# Designing a minibinder for a LarC family nickel insertion protein

The target is a LarC family nickel insertion protein from a Nitrospirota bacterium, possibly a single domain of it.

Target sequence: MMIETNIDDMNPQYYEHIIDLLFETGSLDAYLTPIIMKKGRPGVKLSVLSPLSLVEMISAIILRETTTIGIRMYPVDRIKLARGITEVETRYGTIRIKVVKHGTEIRITPEYDDCLKAARKHDVPLTDVDETSREATRALDLETLF

Starting binder: NNNELIYFNTLKIDGYEFDFKIRKKDDYYKLLAWFAGPGYYTLVYVLIIDKDGNVKEESDLERLSEDQLKEIEKEIDYMKEIIKKEQ

The predicted pose of the binder on its target:
Amino acid sequence: MMIETNIDDMNPQYYEHIIDLLFETGSLDAYLTPIIMKKGRPGVKLSVLSPLSLVEMISAIILRETTTIGIRMYPVDRIKLARGITEVETRYGTIRIKVVKHGTEIRITPEYDDCLKAARKHDVPLTDVDETSREATRALDLETLF
Amino acid sequence: NNNELIYFNTLKIDGYEFDFKIRKKDDYYKLLAWFAGPGYYTLVYVLIIDKDGNVKEESDLERLSEDQLKEIEKEIDYMKEIIKKEQ
Repeated sequence: MMIETNIDDMNPQYYEHIIDLLFETGSLDAYLTPIIMKKGRPGVKLSVLSPLSLVEMISAIILRETTTIGIRMYPVDRIKLARGITEVETRYGTIRIKVVKHGTEIRITPEYDDCLKAARKHDVPLTDVDETSREATRALDLETLF
Repeated sequence: NNNELIYFNTLKIDGYEFDFKIRKKDDYYKLLAWFAGPGYYTLVYVLIIDKDGNVKEESDLERLSEDQLKEIEKEIDYMKEIIKKEQ
């Protein structure tokens, strides 16, 4: 369920707390969209993706923690891509690779923390570790995802 | 469980890189062609040939330019010859 409200009269410094609270409660996503409201007033749209079981609780949090007097909601469907983690061996050590499958496409992303540790250990630029790790993925058995 | 990479070649076709691989499995060979993009790979072609040389699976190539198709098909034909020598 997507739950939304438009806000133009609240101190922006409170949004970090509100978004943190929504995630802690079990929201699948929470974000702000800048908007222009009536009379040309700048505002934000708060958007919260809720599990069906949590809609009442999440709605209560929004009404309690914001200045809004009304919220709207509508059902949504989600498509989630298949995900995995693999490893490559490089001259900088073993780097984990996040893998995402979408049909015939395989997206690869070296794990940032592994790259950062290796870059610091070997005193090389982070971009060198990233590029080397990406090149090493060419020899991987990517077909095991099929 | 055998999964030996017995062939790997990269061709640059119209400025794009394509990776060609043969994996030797326990009971079959798997031929793959991948488009190698920035941060991703797209599977362009799959061919599975059993130990007796019979085609068990073959994907259709996506529409490519005629020049790209010609070069890719030439490489696939070469890879099929490699498999024949393995058998």

All structures here, and every verdict on whether a mutation helps, hurts or preserves binding, are computed rather than measured.

## Binder strands 2 and 4

What does Y41E do to the starting binder? Y41, on its fourth strand, pairs backbone to backbone with the target's I106, packs against I108, T137, R138 and L142, and hydrogen-bonds to T137 and the R138 backbone. Predicted affinity falls sharply, and the mutant has no reliable docked structure. Glutamate probably fails because it puts a charge where a ring lay among largely greasy side chains.

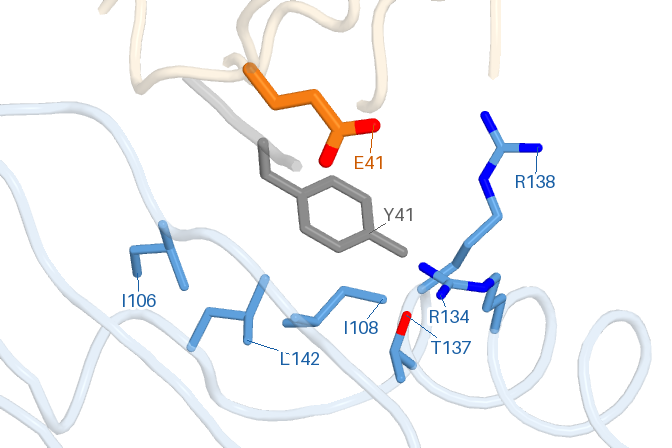
Y41E is overlaid on the earlier pose near I106, I108, T137, R138 and L142, with the old side chain gray, the new one orange and target residues blue. Only one of the repeated predictions is pictured each time, with dashes for its possible hydrogen bonds; the discussion ignores those that don't recur across predictions.

How about E17D with K21Y, both on strand 2? E17 forms a salt bridge with the target's R138, while K21 hydrogen-bonds to the backbone of R138 and L140. The predicted loss is large, with no dependable pose. Aspartate may be too short, or tyrosine a poor substitute for lysine's flexible reach.

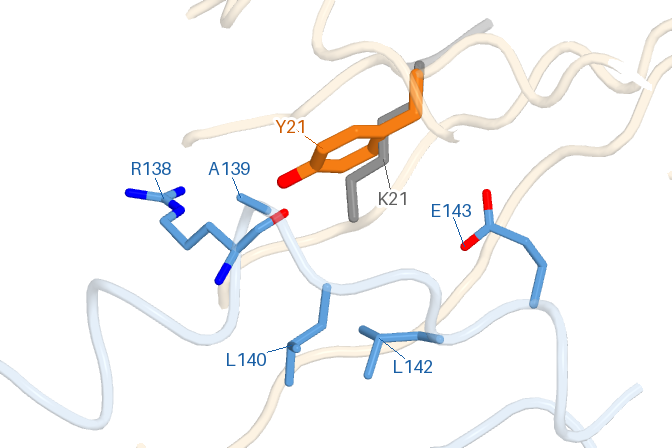
K21Y is overlaid on the earlier pose beside target residues R138, A139 and L140.

What happens with R23F, further along that strand? R23 hydrogen-bonds to the target's A139 backbone and rests against D141. By the model, this mutant is more likely to bind, and it becomes the running best. F23 lies against L140 and D141, and the binder's L5 now reaches A139. Covering this target loop with a nonpolar ring seems worth more than the lost hydrogen bond.

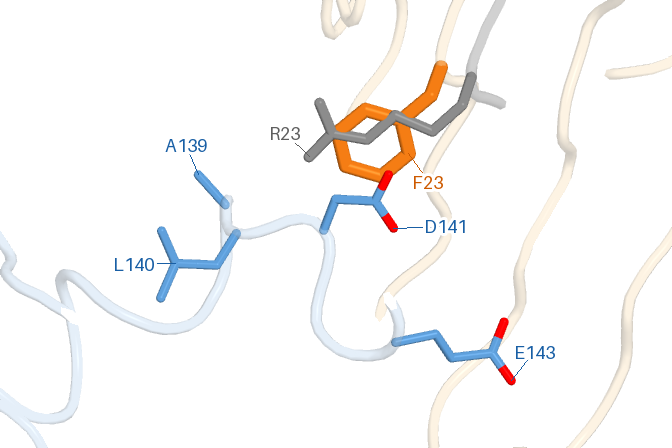
R23F is shown with the target's A139, L140 and D141.

Can strand 4 take Y40K and Y41W together? Y40 lies against the target's E105 and R107, next to Y41's contacts around I108 and L142. Predicted affinity drops steeply, and no convincing complex emerges. Tryptophan may be too bulky, or lysine repelled by R107, but the pair cannot separate these explanations.

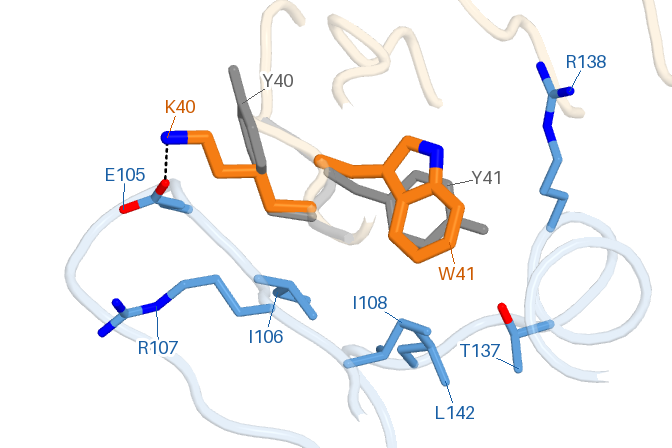
Y40K and Y41W are shown with the target's E105, I106, R107, I108 and L142.

What if D19E accompanies F23Y? D19 is salt-bridged to the target's R138, and F23 covers L140 and D141. The mutant is far less likely to bind, by the model, and its placement is uncertain. Both mutations look conservative, but a longer acid could misalign the bridge, and a hydroxyl could be awkward against the loop.

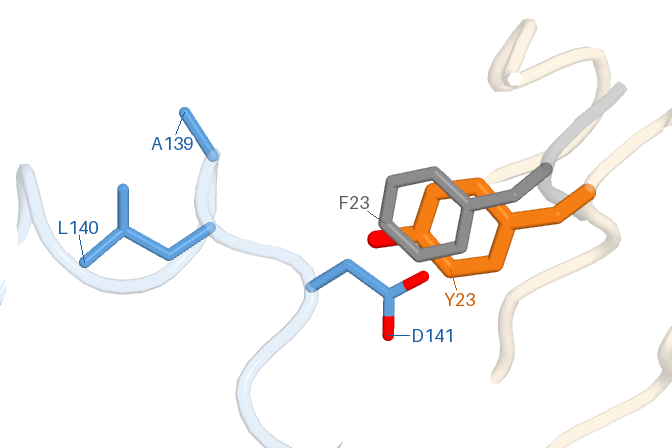
F23Y is shown beside the target's A139, L140 and D141.

## Across the sheet, facing R138 to E143

How does the binder respond to W34V? W34, on strand 3, touches the target's I106, L142 and E143. Predicted affinity holds about level, and the running best stays. V34 makes no lasting target contact. Elsewhere, the binder's F23 reaches A139, and its K30 forms a salt bridge to D141 as N3 lets go of that residue. The tryptophan's contacts appear dispensable, or offset by these shifts.

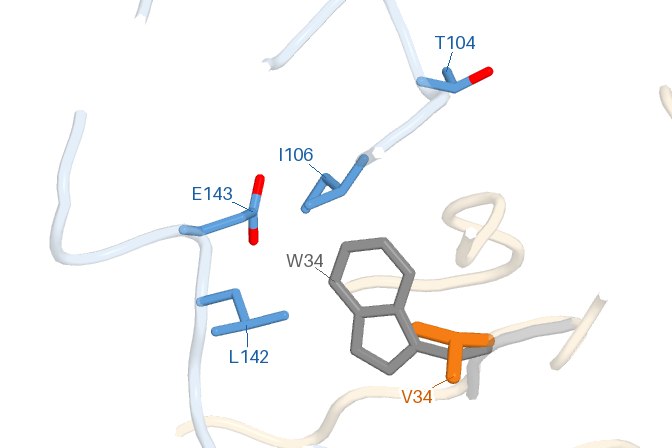
W34V is shown with the target's I106, L142 and E143.

What about F8W plus Y41H? F8, on strand 1, rests on the target's R138, which Y41 also touches along with I108, T137 and L142. The result is a large predicted loss. W8 adds contact with A139. H41 keeps the backbone pairing and the T137 hydrogen bond, but loses the packing on T137 and the bond to R138's backbone, while the binder's W34 leaves L142. A smaller, more polar ring may fill this site poorly, though W8 could share the blame.

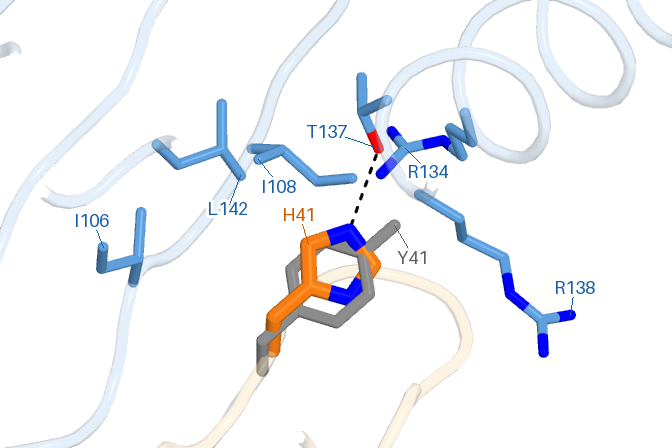
Y41H is shown among the target's I106, I108, T137, R138 and L142.

Where does T10D lead? T10, also on strand 1, only grazes the target's R138. Predicted affinity falls, even though D10 packs against that arginine and forms a salt bridge with it. The contacts don't readily explain this. Possibly another acid crowds the binder's E17 and D19, which already engage R138.

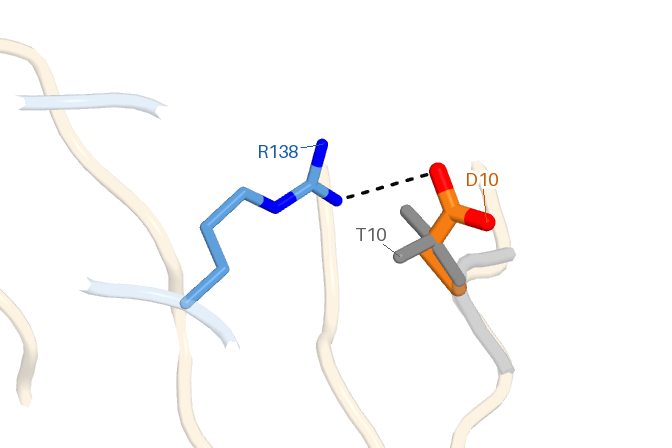
T10D is shown next to the target's R138.

How do Y40H and L43H fare on strand 4? Y40 lies on the target's E105 and R107, and L43 pairs with the T104 backbone. By the model, binding becomes much less likely. Those contacts survive, and H43 even hydrogen-bonds to E143, but the binder's W34 loses E143 and Y41 no longer packs on T137. The histidines may disturb how the strand sits, though neither is tested alone.

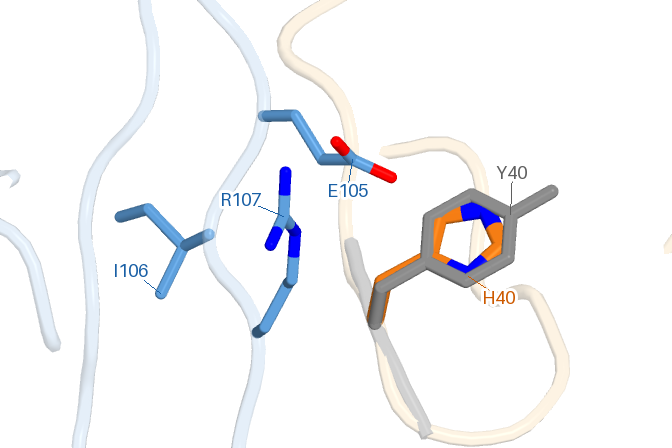
Y40H is shown with the target's E105, I106 and R107.

And W34L, which puts leucine where tryptophan meets the target's I106, L142 and E143? There is no clear predicted change, so W34 stays. Like valine, leucine has no stable hold on the target, and the same shifts appear at the binder's F23, K30 and N3. Position 34 evidently tolerates smaller nonpolar side chains.

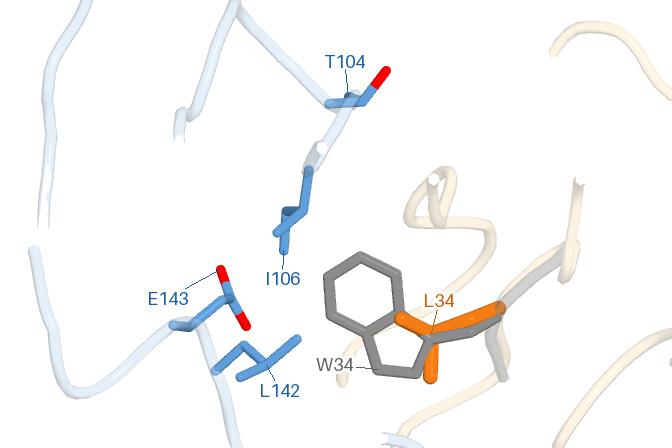
W34L is shown near the target's I106, L142 and E143.

What comes of pairing E17D with A36D? E17 bridges to the target's R138, which A36, on strand 3, just brushes. Predicted affinity plunges, leaving no trustworthy pose. Shortening E17 is again a suspect, but never appears alone, and D36 may force a charge into a tight spot near other acids.

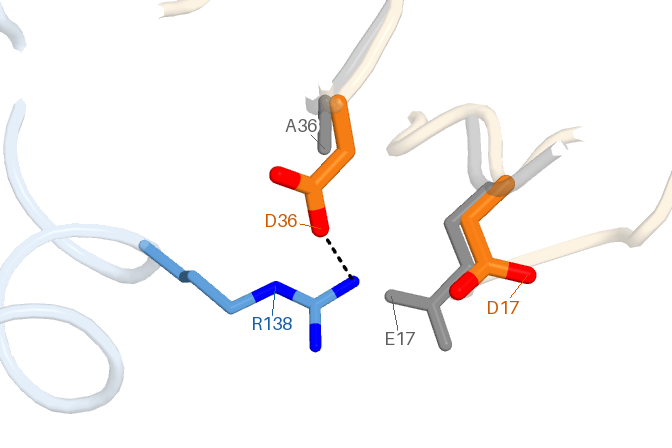
E17D and A36D are shown around the target's R138.

## Around the target's T137 to L140

What follows from A36V with Y41F? A36 hardly meets the target's R138, while Y41 both packs there and hydrogen-bonds to T137 and the R138 backbone. The pair brings a predicted gain and joins R23F in the running best. V36 now presses on R138. F41 gives up the side-chain hydrogen bonds but retains the packing and the backbone pairing with I106. The binder's T10 also bonds to R138, and its K30 to D141. Snug nonpolar packing seems to matter more than the hydroxyl, although neither mutation can claim the gain alone.

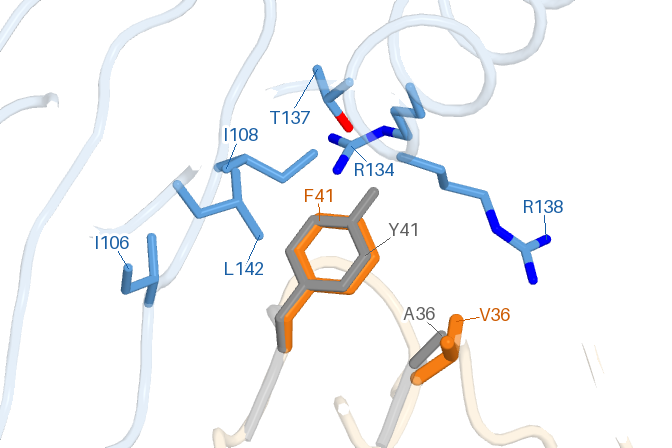
A36V and Y41F are shown with the target's I106, I108, T137, R138 and L142.

What is the effect of K21F and T42L? K21 hydrogen-bonds to the target's backbone at R138 and L140, and T42 sits against T104. The mutant is much less likely to bind, by the model, and finds no reliable orientation. Phenylalanine cannot donate those hydrogen bonds, which is a plausible cause, though the bulkier L42 may contribute.

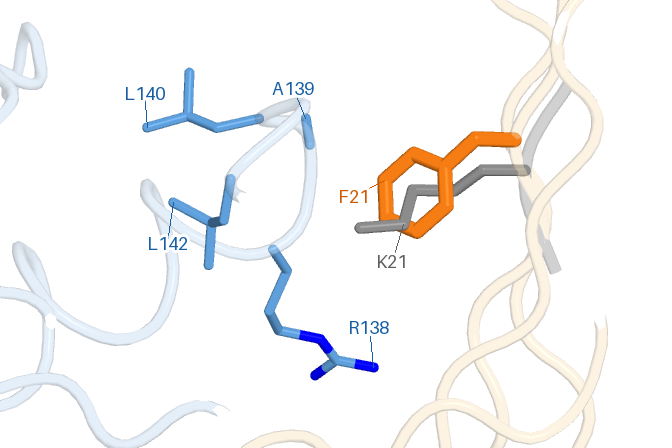
K21F is shown beside the target's R138, A139 and L140.

How does D19Y behave alongside F23Y? D19 supplies a salt bridge to the target's R138, and F23 lies over L140 and D141. A heavy predicted loss follows, again without a credible complex. Tyrosine at 19 removes the charge pairing. Since both F23Y mutants also alter D19, the role of the added hydroxyl at 23 remains unresolved.

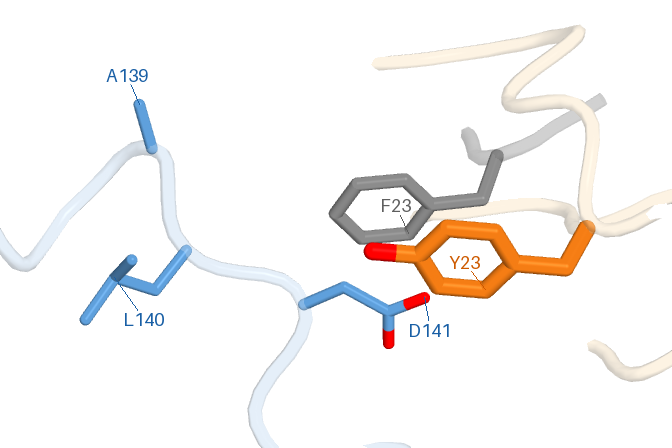
F23Y is shown against the target's A139, L140 and D141.

## E143 and the neighbouring loop

What do L32T and V46K change? L32, on strand 3, now only skims the target's D141 and E143, and V46, on strand 4, has no consistent target contact. Predicted affinity rises, and both mutations enter the running best. K46 forms a salt bridge with E143, which T32 scarcely touches. The binder's K21, K30 and L43 gain packing on A139, D141 and T104 respectively, while T10 loses R138 and W34 loses L142. The new charge pair is a tempting explanation, but the mutations arrive together.

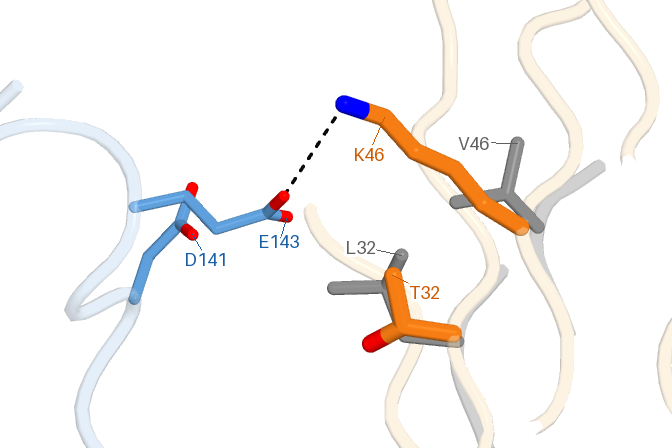
L32T and V46K are shown near the target's D141 and E143.

What happens when K46F replaces the lysine bridging to the target's E143? Predicted binding is essentially unchanged, and K46 is retained. F46 makes no persistent contact, while the binder's N3 regains D141 and F41 packs on T137. The bridge therefore looks optional, so it may not explain the previous gain.

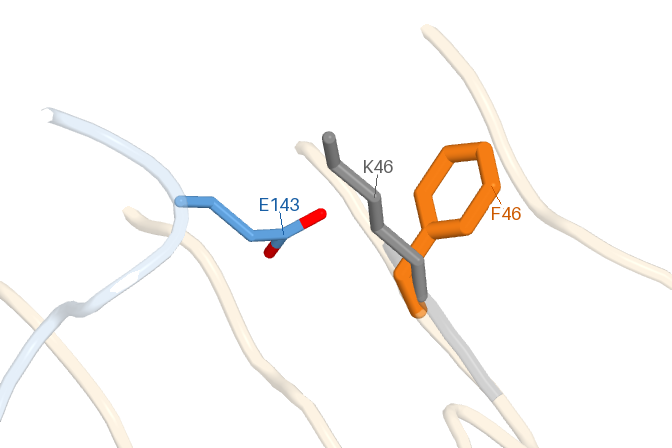
K46F is shown near the target's E143.

What about D19S with K21H? D19 pairs with the target's R138, while K21 bonds to the R138 and L140 backbone and leans on A139. Predicted affinity declines. S19 loses touch with the target, H21 keeps R138 and A139 but misses L140, and the binder's V36 comes away from R138. Losing the charge pair and part of the backbone grip probably loosens this region.

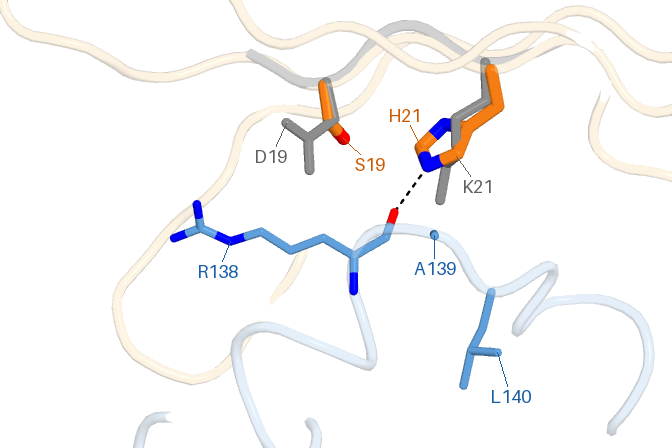
D19S and K21H are shown with the target's R138, A139 and L140.

## The whole interface

The best design carries R23F, L32T, A36V, Y41F and V46K. By the model, it is far more likely to bind than the starting binder, and its interface is confidently predicted.

Final binder: NNNELIYFNTLKIDGYEFDFKIFKKDDYYKLTAWFVGPGYFTLVYKLIIDKDGNVKEESDLERLSEDQLKEIEKEIDYMKEIIKKEQ

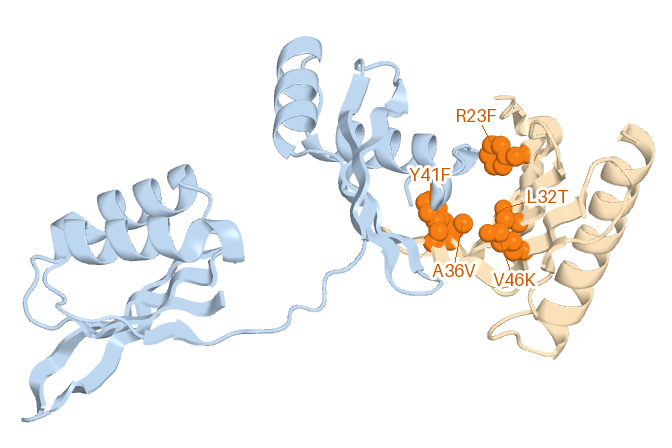
The final complex shows the target in pale blue, the binder in pale orange and the mutated side chains as orange spheres.

The predictions favor a binder that pairs with the target's exposed strand, with binder residues 39, 41 and 43 bonding to the backbones of I108, I106 and T104. Position 41 suits phenylalanine or tyrosine, packed against the target's I108, R138 and L142. Glutamate there is strongly disfavored, as are mutants containing histidine or tryptophan at that position.

Around the target's R138, the predictions favor keeping the acids E17 and D19, nonpolar packing from F8 and V36, and K21 reaching the backbone. Every mutant altering 17, 19 or 21 scores lower, though each carries two mutations. Extra acids at 10 or 36 are best avoided.

The target's L140 and D141 are best covered by phenylalanine at 23, with the binder's K25 and K30 supplying positive charge. Positions 34 and 46 are more forgiving. Overall, this target appears to reward intact strand pairing and close nonpolar packing more than additional salt bridges.